Mutating a nanobody against Abiotrophia glutaredoxin

A cysteine in a loop is the most distinctive residue of this site on glutaredoxin from Abiotrophia, a small protein of the kind that uses cysteines for thiol-disulfide exchange. The surrounding loops and helices mix aliphatic side chains with polar ones.

The target sequence is: MEKNITVYGKPNCPHCELTKAYLKAKDIQFNYIDVTVDAAALNSIQEHGYQQLPVVSINDFESAWSGHSVPALVRLAMWDGE

The starting nanobody is: EVQLVESGGGVVQPGGSLRLSCAASGFPLFFALTYWYRQAAGIERELIASIGLNGKANYVDSVKGRFTISRDNSENTMYLQMNSLRAEDTGLYYCAATVFLGNIGRTYWGQGTLVTVSS

Here is the predicted structure of the unmutated complex.
Amino acid sequence: MEKNITVYGKPNCPHCELTKAYLKAKDIQFNYIDVTVDAAALNSIQEHGYQQLPVVSINDFESAWSGHSVPALVRLAMWDGE
Amino acid sequence: EVQLVESGGGVVQPGGSLRLSCAASGFPLFFALTYWYRQAAGIERELIASIGLNGKANYVDSVKGRFTISRDNSENTMYLQMNSLRAEDTGLYYCAATVFLGNIGRTYWGQGTLVTVSS
């Protein structure tokens, strides 16, 4: 099973950069969306109840979190694709 | 205190035009992502137009070519010009804005203004 990972962020967001750096260091593929120029993307994260960037979505919000979350990133890195 | 107040709604015949206004207070619109939503009876509210921080307007297909979102920073007001109105455009129209404070976005909503398109 593939992981479809999307990181929602904005410019000048250190926590967004930390989250991306973790994913890159673990060779985890992801898409990055700047919500300040993509209102539909911003609407999507807000409809799921997230206001704090970054927001990470796995498989179109089957699971997700907001903020730079080391526990969530560790869980993702250990995911076997079930 | 942040407020968004819509005005300009009303009753109009098909093919007619309306201009909605949304006056903002408590923050400059220049620094916000700005949007118009509409909600028809029995349907979830939908995003129809937006201006990002890059100043570019975006529209859903059902309103492209008929509606124009704009803003006037000197009046701290955004607008929705609605032309070629159809019965299916009837609904409650909301303006909204998102302001980022660091990495936290807060979205503010107006109370809505009613648009009725009927012959």

Every structure here is computed, and every verdict on binding comes from a predicted score for the interface, not a measurement. Numbering runs sequentially along each chain, with no antibody scheme, and all mutations are in the binder.

The first variant is N103Q, in CDR3. The starting design has no reliable placement on the target, so Asn103 has no contacts to describe. The mutation is predicted to be tolerated, with about the same standing as before. The longer amide still leaves the nanobody without a settled position, and the start remains the running best.

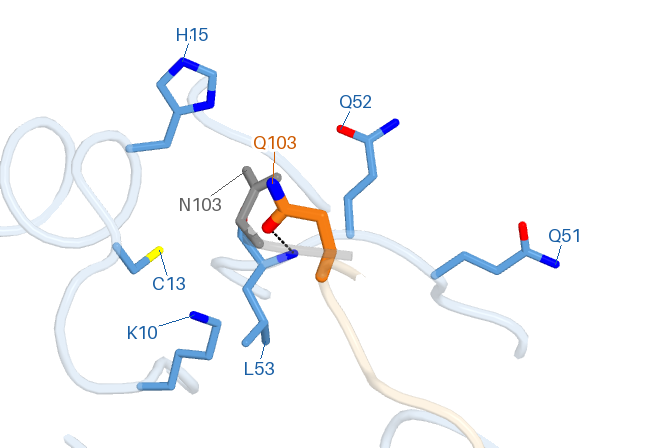
N103Q is shown with the old side chain in gray, the new one in orange and target residues, including Cys13, His15 and Gln52, in blue. Only one of the repeated predictions is pictured each time, with dashes for its possible hydrogen bonds; the description keeps to bonds found in a majority of the models.

Next is G105L, also in CDR3, where the glycine likewise has no assignable partners. This variant is superior by the score and becomes the running best. Leu105 lies against the target's Leu42, Ile45, Gln51 and Leu53, and its backbone hydrogen bonds to that of Gln51. The leucine probably anchors the loop by covering this largely hydrophobic patch, and replacing a flexible glycine may also help.

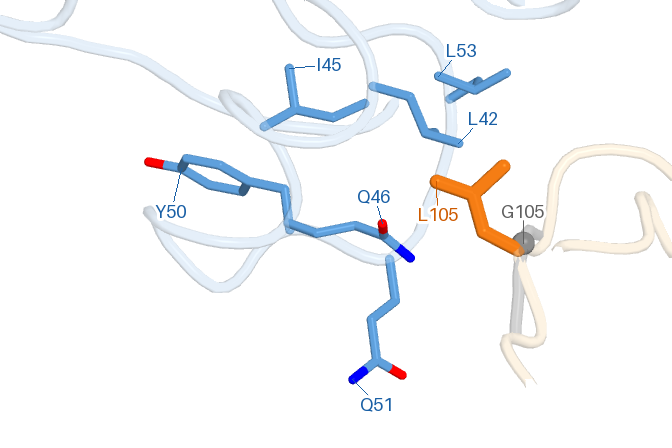
G105L is shown among target residues Leu42, Ile45, Gln51 and Leu53.

V99R/F100R/L105G changes CDR3 again. Val99 has no consistent partner, Phe100 rests on the target's Lys10, Val35 and Thr36, and Leu105 covers the patch just described. The combination is predicted to be severely damaging, and the nanobody can no longer be placed with confidence. Losing both hydrophobic side chains is a plausible cause, as is putting an arginine near the target's Lys10, but the effects cannot be separated.

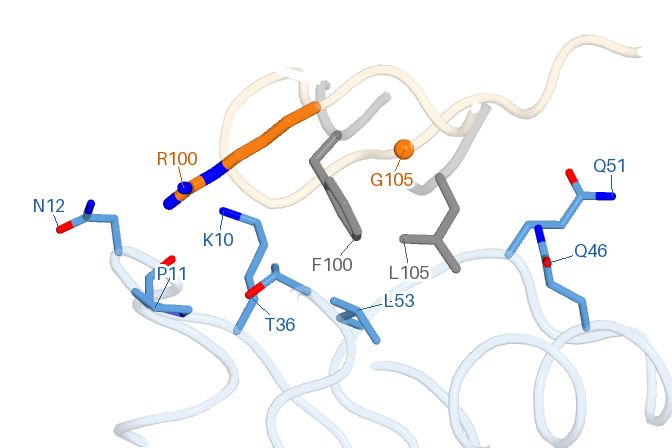
L105G and F100R are laid onto the earlier design's pose, near target Lys10, Thr36, Gln51 and Leu53.

In L33Y/L105M, the residues replaced are Leu105 and CDR1's Leu33, which touches the target's Thr36, Ala39 and Leu42. By the score, the result is far inferior to the running best. No dependable binding mode emerges. Tyrosine may be too bulky at position 33, or flexible methionine may fit the patch less well than branched leucine.

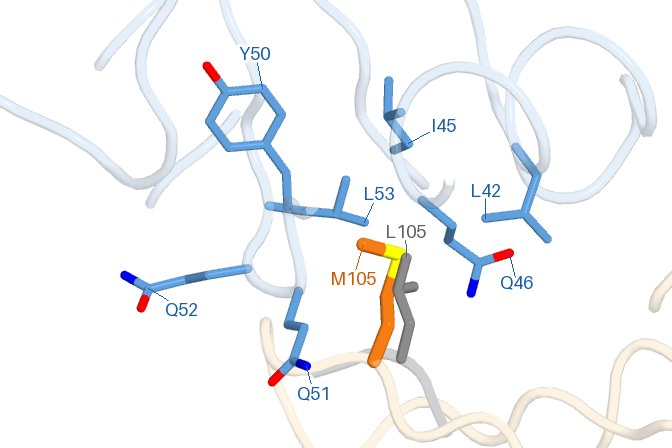
L105M is shown with target residues Leu42, Ile45, Gln51 and Leu53.

V99D/L101D/L105G puts aspartates at two CDR3 positions with no steady hold on the target and takes Leu105 off its patch. This is predicted to be damaging. Neither aspartate finds a partner, and Gly105 only grazes the target's Gln46. The binder's Ile104 now meets target Ile45, Gln51 and Leu53, while Leu33 loses target Thr36 and Asn103 loses its backbone hydrogen bond with target Leu53. The loop seems to rearrange so that isoleucine partly substitutes for the missing leucine.

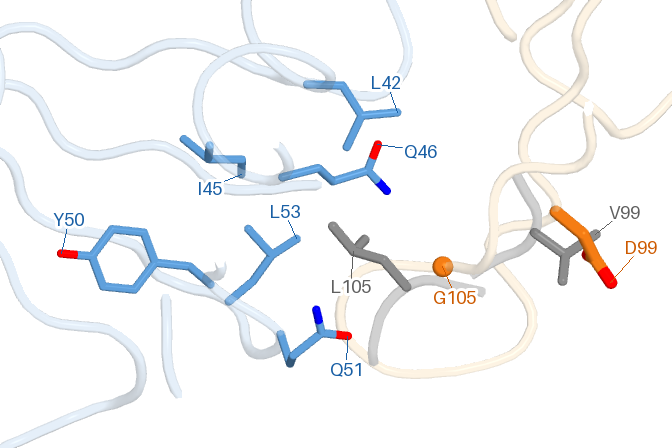
L105G and V99D are shown with target Leu42, Ile45, Gln46 and Leu53.

N54V/T107S alters Asn54 in CDR2, which sits against the target's Val37, and Thr107 in CDR3, which hydrogen bonds to the target's Gln46. The pair is predicted to be advantageous and is carried forward. Ser107 keeps the hydrogen bond, while Val54 only brushes target Thr36 and Val37. Elsewhere, the binder's Tyr35 gains a hydrogen bond to the backbone of target Ala39, and both Tyr35 and the binder's Leu47 settle against target Asn43. A small shift in docking may explain the gain, though neither mutation can be credited alone.

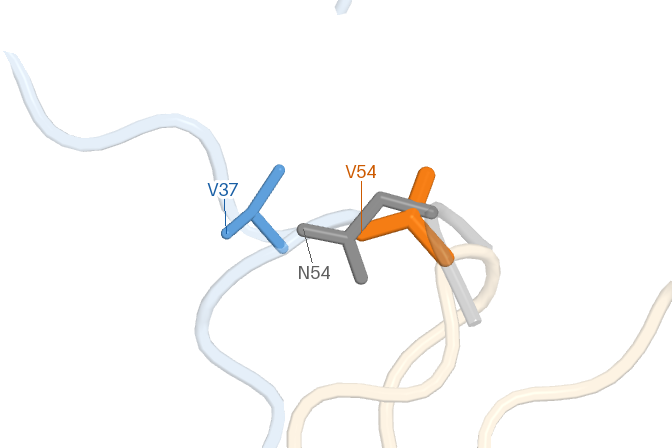
N54V is shown beside the target's Val37.

L33V/T34M/V99R shortens the leucine that touches target Thr36, Ala39 and Leu42, and replaces Thr34 in CDR1 and Val99, neither of which has a lasting contact. Superior by the score, this becomes the running best. Val33 keeps the same partners, and Met34 and Arg99 make no steady contact. New hydrogen bonds run from Tyr35 to the backbone of target Asn43 and from Thr98 to target Gln46. The smaller valine might let the target helix sit closer, but indirect effects of the other mutations are also possible.

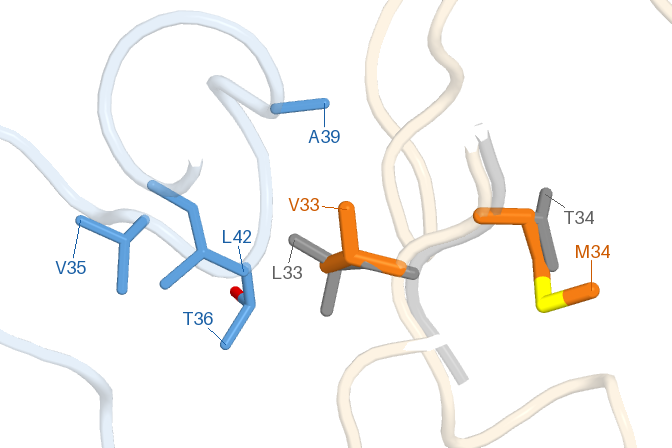
L33V and T34M are shown with target Val35, Thr36, Ala39 and Leu42.

T98Q/F100Y/I104N falls entirely in CDR3. Thr98 touches target Leu42 and Gln46, hydrogen bonding to the latter, and Ile104 leans on target Gln52. Phe100 by now reaches the target's Leu42 and Leu53 as well as Lys10, Val35 and Thr36. The variant is predicted to be strongly damaging, and its placement is too uncertain to read contacts from. A tyrosine hydroxyl could be costly to bury at position 100, although a longer residue at 98 or a polar one at 104 could also be responsible.

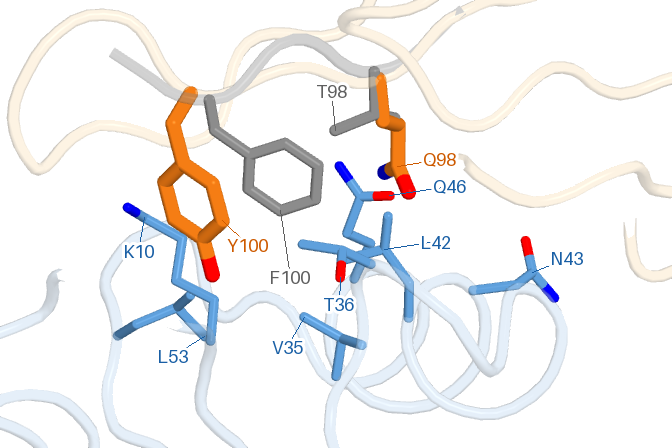
F100Y and T98Q are laid onto the earlier design's pose, with target Lys10, Val35, Leu42, Gln46 and Leu53.

G55F/F100G adds a ring at Gly55, a CDR2 residue without a regular partner, and removes the ring lying between target Lys10 and Leu42. It comes out far inferior by the score, again with no trustworthy pose. Every variant that replaces Phe100 ends this way, which suggests that its ring is an anchor, though it is never mutated alone.

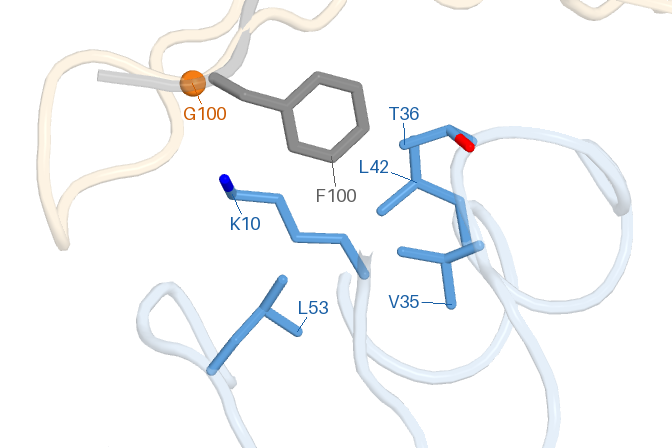
F100G is laid onto the earlier design's pose, among target Lys10, Val35, Thr36, Leu42 and Leu53.

N58Q/T98L/S107F involves Asn58 in CDR2, which skims target Ala39 and Ala40, along with Thr98 and Ser107, both hydrogen bonded to target Gln46. The set is predicted to be damaging. Gln58 gains a hydrogen bond to the backbone of Ala40, but Leu98 and Phe107 touch Gln46 without bonding to it. Val33 also loses target Thr36, and Leu105 loses Gln46. The likely lesson is that this glutamine's amide is better served by small hydroxyl side chains than by nonpolar bulk.

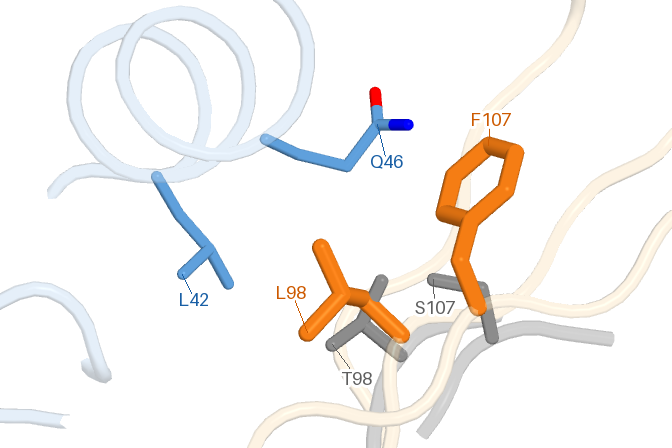
T98L and S107F are shown with the target's Leu42 and Gln46.

Y35T/G102E replaces CDR1's Tyr35, which lies on target Ala39 and Asn43 and hydrogen bonds to their backbones, and CDR3's Gly102, whose backbone bonds to target Lys10. The score puts it far below the running best. Glu102 preserves the bond to Lys10, but Thr35 hardly reaches Ala39. The binder's Tyr37 gains contact with Asn43, while Thr98 loses its hydrogen bond to target Gln46. The contacts point toward the missing tyrosine, though the glutamate may add a cost of its own.

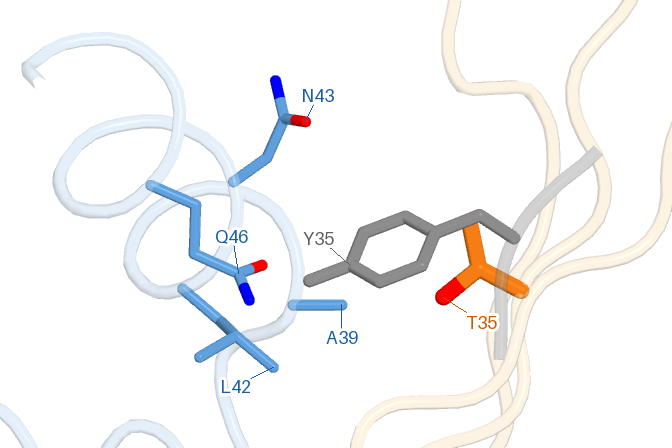
Y35T is shown facing target Ala39, Leu42, Asn43 and Gln46.

Y35L changes only that tyrosine, with its contacts to target Ala39 and Asn43. The mutation is predicted to be damaging. Leu35 makes just a glancing contact with Ala39, Val33 loses that same residue, and Leu105 loses target Leu42. Tyr37 meets Asn43 and Asn103 hydrogen bonds to target His15, apparently without making up the difference. Hydrophobicity alone seems insufficient here, since leucine lacks both the reach and the hydroxyl of tyrosine.

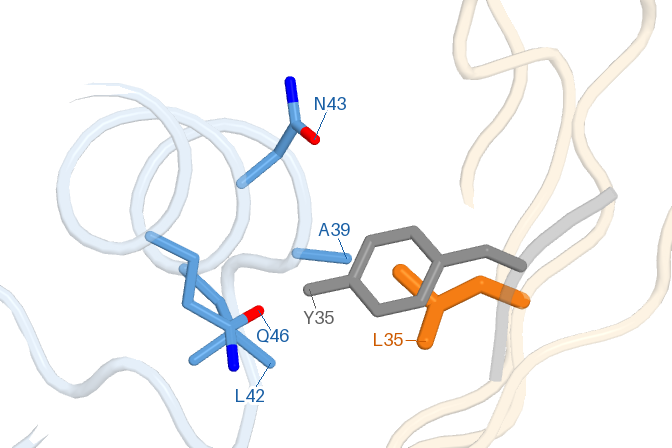
Y35L is shown against target Ala39, Leu42, Asn43 and Gln46.

T98N is another single mutation, at the threonine that touches target Leu42 and both touches and hydrogen bonds to Gln46. It is inferior by the score. Asn98 retains Leu42 and the hydrogen bond but no longer nestles against Gln46. Further along the loop, Asn103 loses a hydrogen bond to the backbone of target Leu53, and Leu105 comes away from target Ile45 and Leu53. Threonine's branched shape therefore probably helps position CDR3, beyond supplying a polar group.

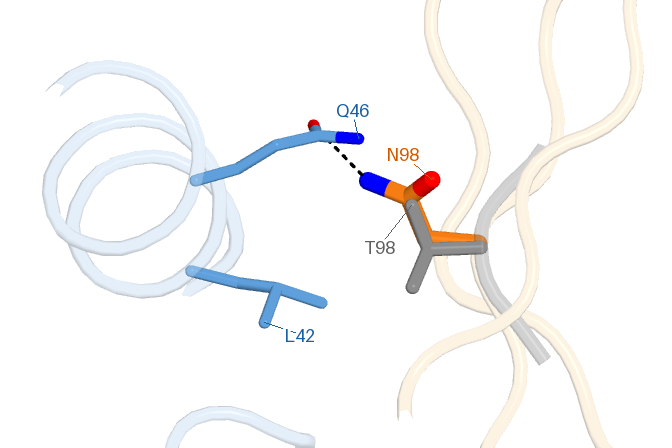
T98N is shown next to the target's Leu42 and Gln46.

G52A/V54N is in CDR2, where Gly52 lightly touches target Thr36, Val37 and Ala39, and Val54 now rests on Val37. This variant is predicted to be advantageous and takes over as the running best. Ala52 and the restored Asn54 both sit against Val37. The added methyl group plausibly fills a small gap, but the return of a polar residue at 54 may contribute too.

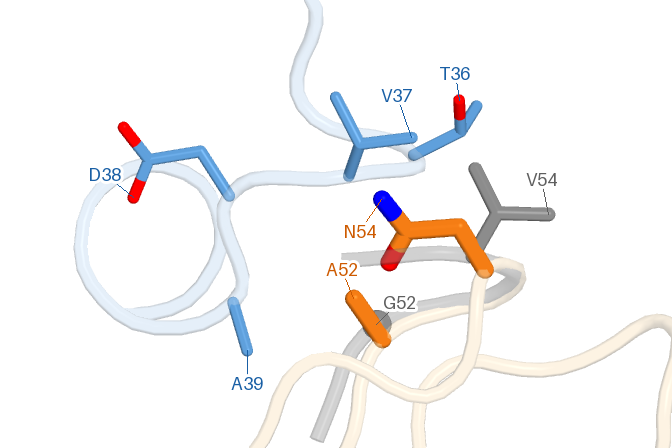
G52A and V54N are shown with target Thr36, Val37, Asp38 and Ala39.

V33T/L105G replaces Val33, on target Thr36, Ala39 and Leu42, and Leu105, on target Leu42, Ile45, Gln46, Gln51 and Leu53. Together the mutations are predicted to be highly damaging. Gly105 keeps only the backbone hydrogen bond with Gln51. Thr33 and Phe100 both lose Thr36, and Tyr35 loses its bond to the backbone of target Asn43. As in earlier variants, the leucine side chain appears to matter, although a polar residue at 33 may share the blame.

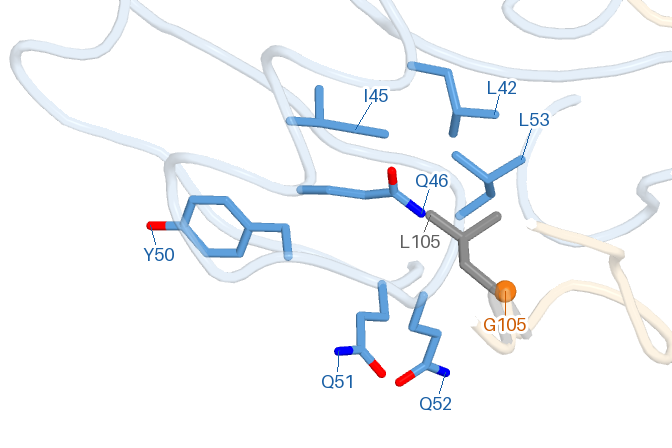
L105G is shown with target Leu42, Ile45, Gln46, Gln51 and Leu53.

Y35H/A52V/N103H spans all three CDRs. Tyr35 engages target Ala39 and Asn43, Ala52 touches target Val37, and Asn103 lies on target Leu53 with a hydrogen bond between their backbones. By the score it is inferior, so the running best stands. His35 only skims target Leu42 and Gln46. Val52 adds contact with Ala39, and His103 keeps the backbone bond while resting on target His15 and Gln52. Meanwhile Val33 loses Ala39, Ile104 loses Gln52, and Tyr37 loses a hydrogen bond to Asn43. Removing Tyr35 is the likeliest cause, given the other variants there.

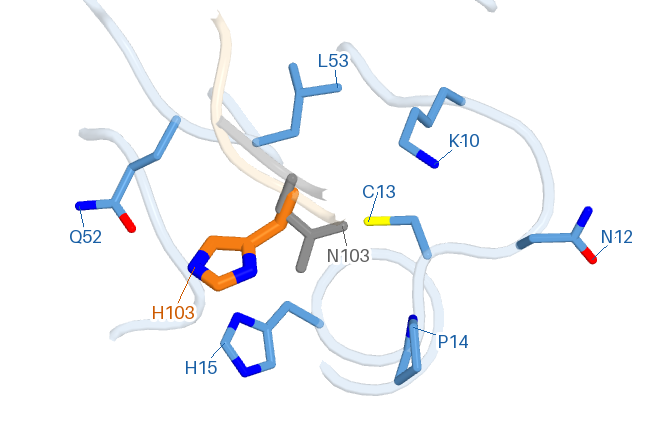
N103H is shown near target Cys13, His15, Gln52 and Leu53.

The overall best design carries L33V/T34M/G52A/V99R/G105L/T107S. It is far superior to the start by the score, and its interface is predicted with confidence.

Its sequence is: EVQLVESGGGVVQPGGSLRLSCAASGFPLFFAVMYWYRQAAGIERELIASIALNGKANYVDSVKGRFTISRDNSENTMYLQMNSLRAEDTGLYYCAATRFLGNILRSYWGQGTLVTVSS

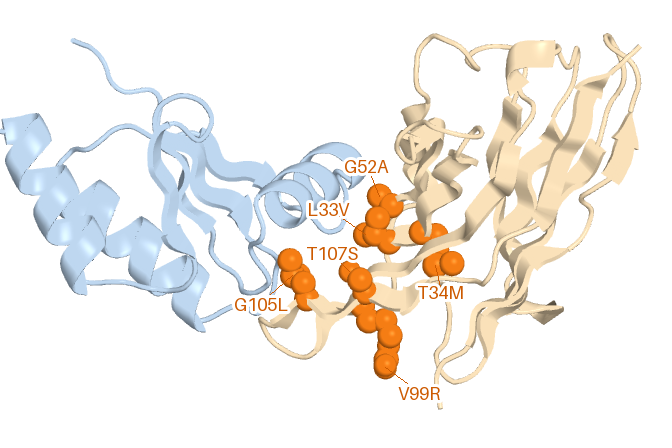
The whole final complex is shown with the target in pale blue, the binder in pale orange and the side chains that differ from the start as orange spheres.

The predictions favor a binder that covers the surface around the target's Leu42 and Leu53 with hydrophobic CDR3 side chains. Leucine at 105 has the most direct support, and phenylalanine at 100 appears to be its companion. Between them, the binder's backbone at 102 and 103 hydrogen bonds to target Lys10 and Leu53, and Ile104 rests on target Gln52.

Along the target helix, the models favor tyrosine at binder position 35 to reach the backbone of Ala39 and Asn43, with framework Tyr37 also bonding to Asn43. They favor small hydroxyl residues, Thr98 and Ser107, facing target Gln46. Compact nonpolar residues at 33 and 52 suit the surface around target Thr36, Val37 and Ala39, though that evidence comes from combined mutations. The changes to avoid are stripping the side chain from 105, replacing Phe100 or Tyr35, and exchanging the hydroxyl residues beside target Gln46 for bulky hydrophobic ones or, at 98, for an amide.